# Fitting a minibinder to a CULT domain

The target surface in this story is a patch of strands and loops on a CULT domain-containing protein from a Gammaproteobacteria bacterium. It mixes tryptophans, tyrosines and histidines with an aliphatic stretch and a few charged side chains. A helical minibinder of 94 residues covers it, mainly with its first helix and the loop that follows.

Target sequence: MNAEPVASARQGAARTIRARPRQASDHPAPTGKFLPAHNDAFAAQADRYLRCRTCGYAITRDRDRILVCDSHEHRCTNPHGIEYRIGCFREAPGVMETGAETLEYTWFAGYRWRIALCGGCSEHLGWGFRGQSGDRFFGLTLARLTVAY

Starting binder: GEEQRRRIRQVKGFIFRASELSGQFESPPSDEPAIRTAMLDLIAEVLREAELSEEDAEILRELREEAATSTDLLGDLIDFIEVLRGVLAAVRAA

Here is the predicted structure of the unmutated complex.
Amino acid sequence: MNAEPVASARQGAARTIRARPRQASDHPAPTGKFLPAHNDAFAAQADRYLRCRTCGYAITRDRDRILVCDSHEHRCTNPHGIEYRIGCFREAPGVMETGAETLEYTWFAGYRWRIALCGGCSEHLGWGFRGQSGDRFFGLTLARLTVAY
Amino acid sequence: GEEQRRRIRQVKGFIFRASELSGQFESPPSDEPAIRTAMLDLIAEVLREAELSEEDAEILRELREEAATSTDLLGDLIDFIEVLRGVLAAVRAA
Repeated sequence: MNAEPVASARQGAARTIRARPRQASDHPAPTGKFLPAHNDAFAAQADRYLRCRTCGYAITRDRDRILVCDSHEHRCTNPHGIEYRIGCFREAPGVMETGAETLEYTWFAGYRWRIALCGGCSEHLGWGFRGQSGDRFFGLTLARLTVAY
Repeated sequence: GEEQRRRIRQVKGFIFRASELSGQFESPPSDEPAIRTAMLDLIAEVLREAELSEEDAEILRELREEAATSTDLLGDLIDFIEVLRGVLAAVRAA
């Protein structure tokens, strides 16, 4: 799969069984240093929880938003052609990661991923990513999160 | 009491396992035949192991038949999870 910033995502149809179209526009792999993406001008908004849309479980906070490859949001397509709009977060304490880590078809070059489920109701919310240097972030499907005060 | 808490843990475990399958389907590489087999096996396990109303058991048998040849496996996984959430709600209300 090919992961790109929101401004440039659109990649890959089902083509080969290897399901690895060469990434048409290579961008640098994430650097492992993630700048904040939240709006500091409104500190109270930074403390807002993003919650599981299905069950309300607190997943992460606005202040945990980060830029990965210069964007907070990325459009990513899985092998079935389903497009996900994910947001990147430095921490997501409300998820439970499961399964083995793998580099196969990772949306972020050099980052292994694991499935991330809601800790309250097990809804699939996205993926945890971990780089070779141990740096990590979460890519969470924004349509499955909501903001509640 | 203790029996209710045991049933809650049991049904939560089934929800977790079904949700893992939906996450696997949404994640590369997605081995759809293996995920289908695991879903069918999990439904059969729920039918053997959980205390279900006759209505819920019939719904799960019908879902198992549908999922065996379905072209919308993700939709079937979502339906399965929703049935299990209904079972969990019933166990909690008891």

Every structure and binding outcome described here is a computational prediction, not a measurement.

In the starting model, the binder's first helix lays Phe16 on target Met96 and Leu117, while Ser19 and Glu20 hydrogen bond to the target's Ser122 backbone and Thr98. Binder Glu26 reaches target Asn78, Tyr84, His124 and Arg144, and the loop beyond it runs past the aromatic rings. Each variant makes one replacement in the best design so far and is compared with that design.

## Glu32Ala

Q: Binder Glu32, in the second helix, only grazes target His80. What happens when it is trimmed to alanine?

A: The predicted effect is positive, and Glu32Ala is carried forward. Ala32 has no lasting contact with the target, so the gain may come from removing a long, charged side chain that contributes little at the rim. Alanine also suits helices well.

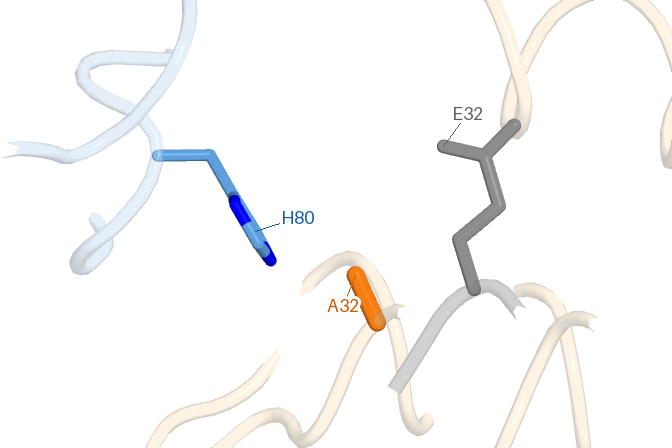
Glu32Ala beside target His80, with the old side chain in gray, the new one in orange and target residues in blue. The close-ups each come from a single predicted structure, whose polar contacts are dashed; the text goes by what most predictions agree on, which may be fewer bonds.

## Thr71Asp

Q: Thr71 sits in a binder loop and has no regular partner on the target. Does aspartate make a difference?

A: Predicted binding is essentially unchanged, so threonine stays. The binder shifts its pose, but Asp71 finds no steady partner either.

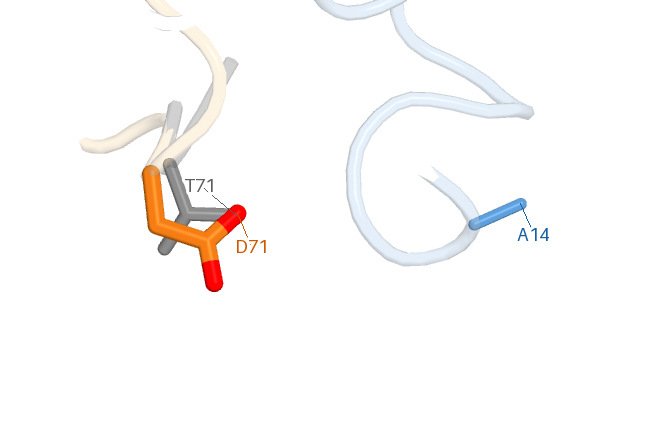
Thr71Asp, shown with target Ala14.

## Gly13Ser

Q: Gly13 lies in the binder's first helix, out of steady contact with the target. What does serine do here?

A: The predicted effect is neutral, and the replacement is dropped. Ser13 does not engage the target, which probably leaves its hydroxyl with nothing to add.

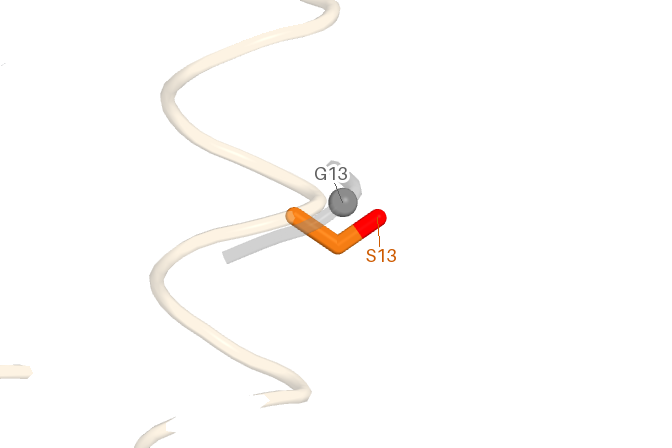
Gly13Ser, with no target residue near enough to draw.

## Met39Ile

Q: Met39, in the binder's second helix, makes no sustained contact with the target. How does another hydrophobic residue, isoleucine, fare?

A: Met39Ile is predicted to diminish binding sharply and is discarded. The binder can no longer be placed reliably. Target contacts do not explain this, though a stiff, beta-branched side chain might disturb the binder's own packing.

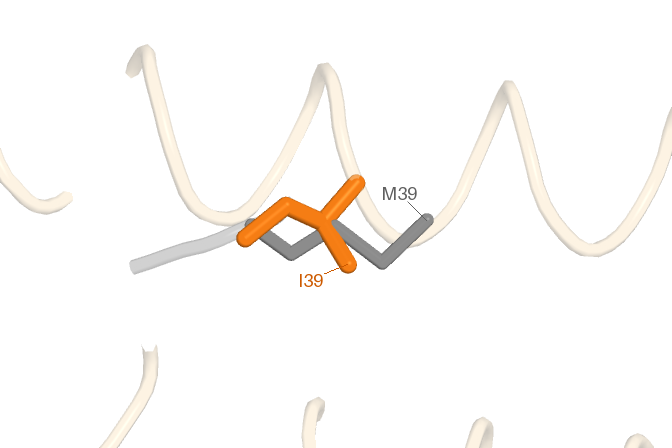
Met39Ile, with no target residue within drawing range.

## Pro28Leu

Q: Pro28, in the loop after the binder's first helix, rests against target Pro79, Tyr105 and Trp113. What if leucine takes its place?

A: The predicted effect is strongly negative, so proline remains. No trustworthy binding arrangement emerges. Proline both restrains the backbone and offers a compact ring to aromatic neighbors, and leucine may fail on shape despite being hydrophobic.

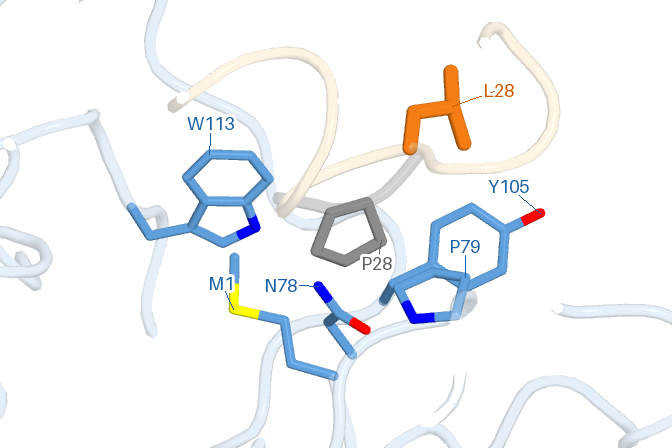
Pro28Leu laid onto the earlier design's pose, with target Asn78, Pro79, Tyr105 and Trp113 among the residues drawn.

## Ala32Leu

Q: Binder Ala32 stays clear of the target. What comes of enlarging it to leucine?

A: This variant is predicted to diminish binding, and alanine is kept. Leu32 does pack against target His80, but the pose moves as well. Since alanine outperforms both glutamate and leucine, the position seems to prefer a small side chain, and a new contact need not be a gain.

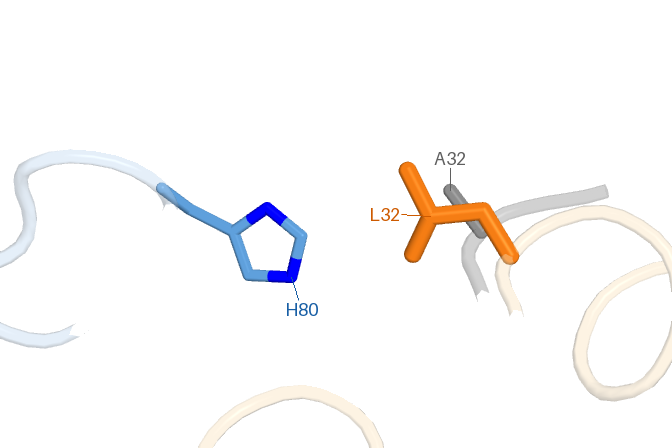
Ala32Leu next to target His80.

## Ser27Val

Q: Ser27, in the binder's loop, leans on target Trp113 and hydrogen bonds to Trp127. How does valine compare?

A: Predicted binding is greatly diminished, and the variant is set aside. Its placement is too uncertain to read contacts from. Valine has no hydroxyl for a hydrogen bond, and its branched shape may crowd the tryptophans.

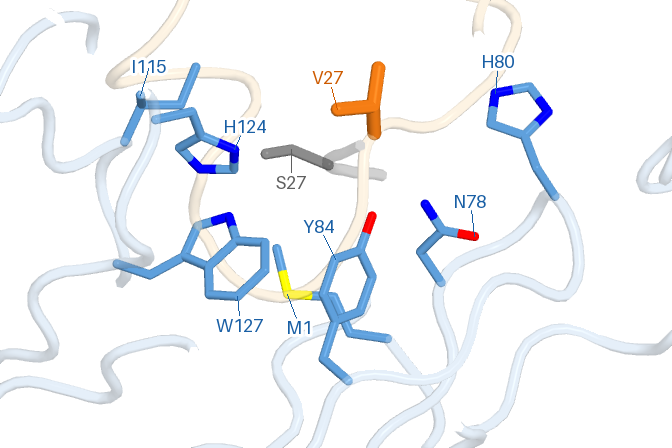
Ser27Val laid onto the earlier design's pose, among target residues including Asn78, His80, Tyr84 and Trp127.

## Ser27Tyr

Q: Tyrosine offers a hydroxyl on an aromatic ring. What happens when it replaces binder Ser27 against target Trp113 and Trp127?

A: The predicted effect is large and negative, again with no dependable pose, so serine stays. Tyrosine carries its hydroxyl much farther from the backbone. Together with valine, it suggests that this spot needs a side chain both small and polar.

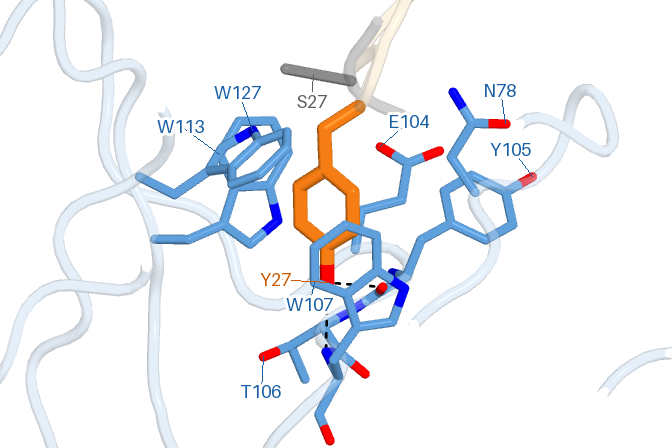
Ser27Tyr with nearby target residues including Tyr105, Trp107, Trp113 and Trp127.

## Ser22Gln

Q: Ser22, in the binder's first helix, just brushes target His124. What does the longer glutamine bring?

A: Ser22Gln is predicted to boost binding and joins Glu32Ala in the best design so far. Gln22 lightly touches both His124 and Arg144 of the target. Such faint contacts hardly explain the gain, but glutamine may suit this polar edge, and it generally favors helices more than serine does.

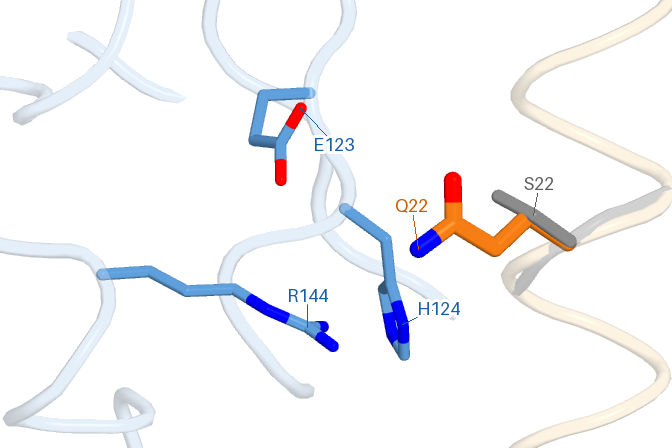
Ser22Gln facing target Glu123, His124 and Arg144.

## Lys12Arg

Q: Lys12, also in the binder's first helix, has no steady hold on the target. Does it matter if arginine supplies the positive charge?

A: There is no appreciable predicted effect, and lysine is retained. Arg12 skims target Gly120, apparently too lightly to count.

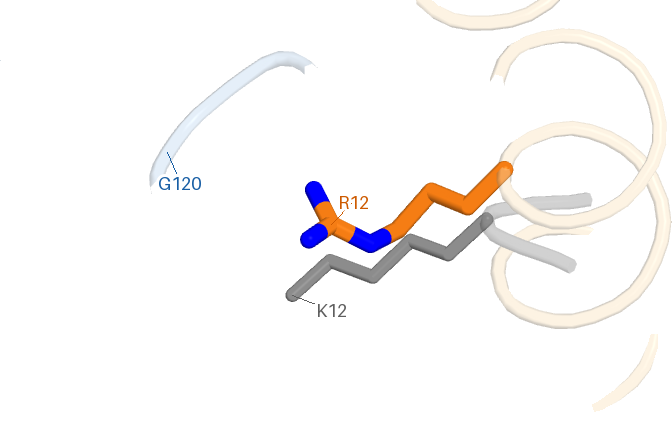
Lys12Arg near target Gly120.

## Glu20Lys

Q: Glu20, in the binder's first helix, packs against target Thr98 and hydrogen bonds to it. What follows from reversing the charge with lysine?

A: The predicted effect is heavily negative, so glutamate stays. Lys20 still lies against Thr98, and binder Gln24 picks up packing on target Ile115, but the hydrogen bond is gone. A carboxylate can accept a bond from threonine's hydroxyl and lysine's ammonium group cannot, which may account for the loss.

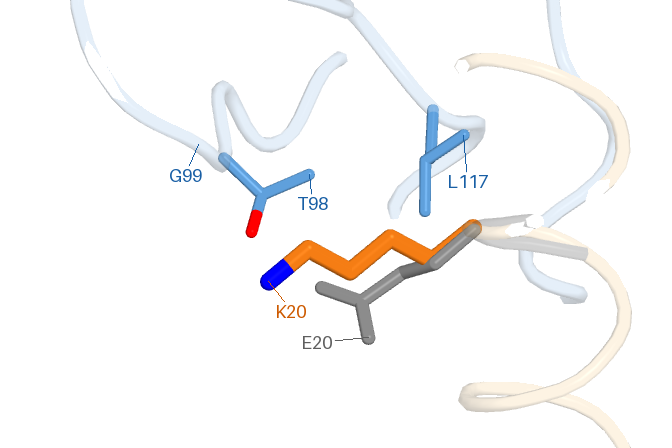
Glu20Lys with target Thr98, Gly99 and Leu117, the old binder laid onto the new pose.

## Ile15Ser

Q: Ile15, in the binder's first helix, makes only glancing contact with target Cys121 and Ser122. What is the result of putting serine there?

A: The replacement is predicted to diminish binding substantially and is not kept. Ser15 grazes Ser122 alone. So small a change in contacts is a poor explanation, and isoleucine may instead be supporting the helix or shielding the edge of the interface from water.

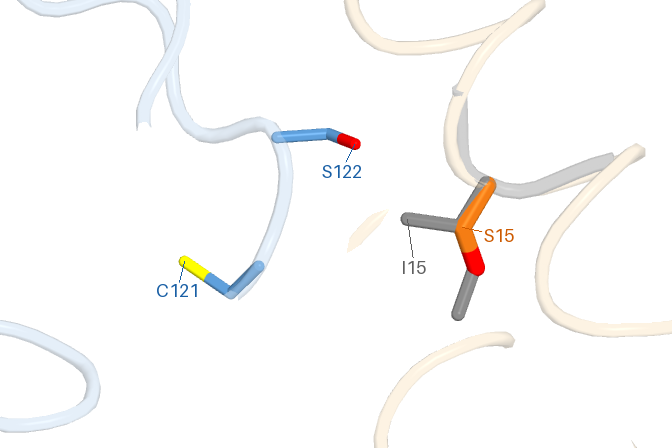
Ile15Ser beside target Cys121 and Ser122.

## Arg85Lys

Q: From the binder's fourth helix, Arg85 forms a salt bridge with target Glu123. How does lysine perform in that role?

A: The predicted effect is negative, and arginine keeps its place. Lys85 still forms the salt bridge, so charge alone does not account for the difference. Arginine's longer reach and flat guanidinium group may give a better fit to the carboxylate.

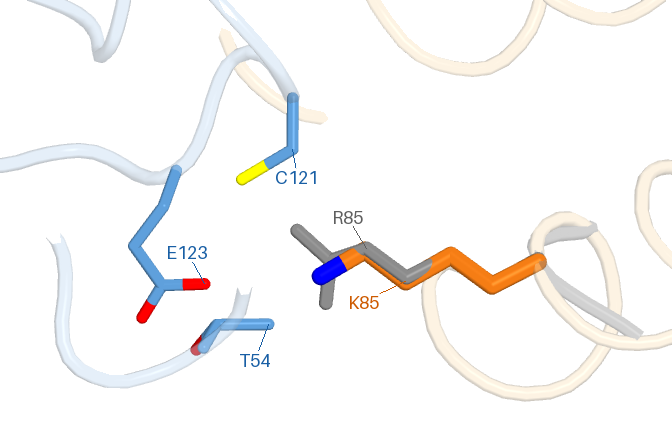
Arg85Lys with target Thr54, Cys121 and Glu123.

## Phe25Leu

Q: Phe25, near the end of the binder's first helix, packs on target His80 and hydrogen bonds to it through the backbone. What changes with leucine?

A: Phe25Leu is predicted to diminish binding severely and is dropped. The model no longer settles on a credible pose. Leucine could in principle make the same backbone bond, so the broad aromatic face against the histidine is probably what is missed.

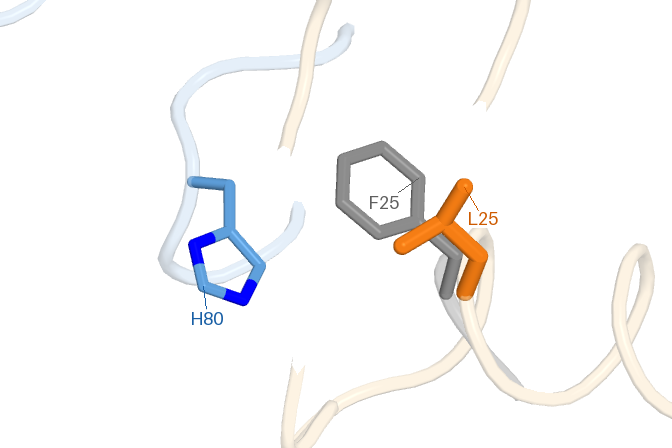
Phe25Leu against target His80.

## Pro28Glu

Q: In the best design so far, binder Pro28 packs on target Pro79 and Tyr105. How does glutamate do in this loop?

A: A large negative effect is predicted, and proline stays. Glu28 packs on target Tyr105 and Trp113 but brings its charge close to the like charge of Glu104. Binder Pro29 trades target Glu104 for Pro79, and binder Ser19 gains packing on Leu117, while Ser30 loses its hydrogen bond to His80. Repulsion probably contributes, but uncharged leucine also fares badly, which points to a need for proline's own shape.

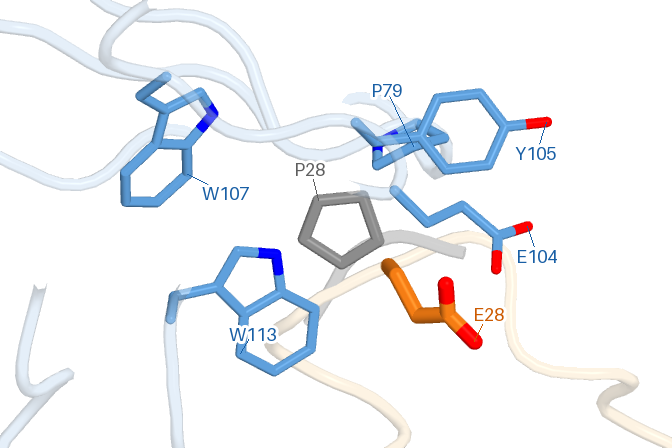
Pro28Glu among target Pro79, Glu104, Tyr105, Trp107 and Trp113.

## Arg85Ser

Q: Binder Arg85 pairs with target Glu123. What happens with a short, neutral serine instead?

A: The predicted effect is very negative, so the variant is left behind. Ser85 has no steady target contact, and the salt bridge disappears. The order of arginine, then lysine, then serine suggests that the charge pair matters and that its geometry adds something more.

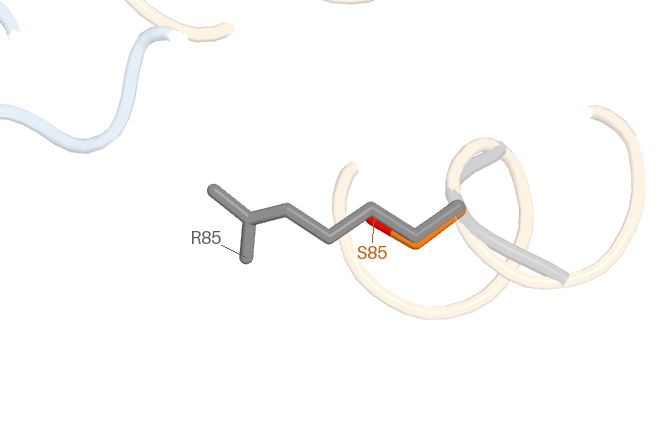
Arg85Ser, the old binder laid onto the new pose, with no target residue close enough to show.

## Pro29Gly

Q: Pro29, in the binder's loop, packs against target Glu104 and Tyr105. What does swapping it for flexible glycine do?

A: Pro29Gly is predicted to boost binding greatly and is adopted. Gly29 itself only brushes target Pro79, Glu104, Tyr105 and Trp113, but its neighbors adjust. Binder Gln24 gains packing on Ile115, the Phe25 backbone hydrogen bonds to Asn78, and Ser27 packs on Trp127, while Pro28 gives up Pro79. The added freedom likely lets the loop settle more closely onto the tryptophans.

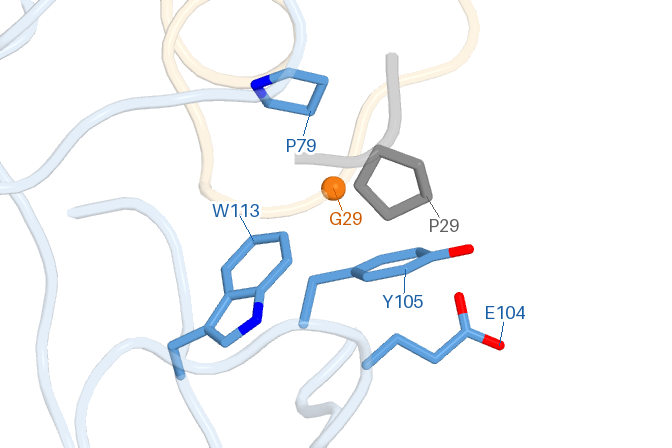
Pro29Gly with target Pro79, Glu104, Tyr105 and Trp113.

## The resulting design

The best design overall is Ser22Gln + Pro29Gly + Glu32Ala. It is predicted to bind far better than the starting design, and its interface is modelled with confidence.

Final binder: GEEQRRRIRQVKGFIFRASELQGQFESPGSDAPAIRTAMLDLIAEVLREAELSEEDAEILRELREEAATSTDLLGDLIDFIEVLRGVLAAVRAA

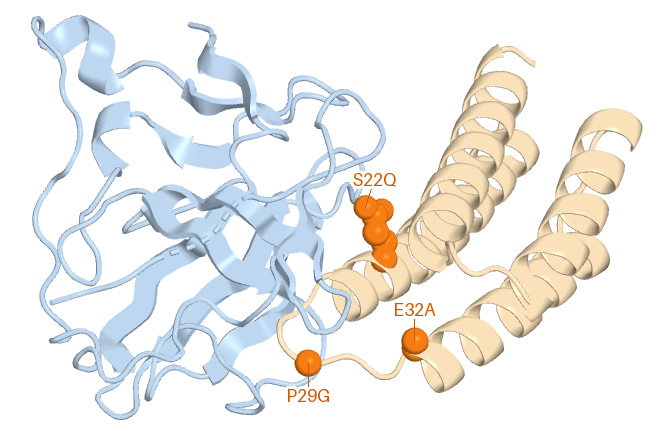
The whole final complex, with the target in pale blue, the binder in pale orange and the side chains that differ from the start as orange spheres.

## What this target wants from a binder

Around the target's aromatic patch, the predictions favor a closely fitted loop. Binder Ser27 is small enough to nestle against Trp113 and Trp127 while hydrogen bonding to the latter. Pro28 packs on Tyr105, Trp107, Trp113 and Trp127, and a flexible glycine at position 29 appears to help it get there. Just before the loop, position 25 favors an aromatic ring against target His80.

Along the first helix, the predictions favor glutamate at position 20 for target Thr98, the hydrophobic bulk of isoleucine at 15, and glutamine over serine at 22. In the fourth helix, arginine at 85 is the preferred partner for target Glu123. Binder Phe16 on the target's hydrophobic strand residues and Glu26 in its polar network also carry the modelled interface, as do Ser19, Gln24 and Ser30, though no variant tests them.

The predictions argue against bulk at positions 27 and 32, a negative charge at 28 beside target Glu104, and lysine at 20. They also warn against trusting conservative swaps such as Phe25Leu, Arg85Lys and Met39Ile, the last of which does not even alter a residue in steady contact with the target.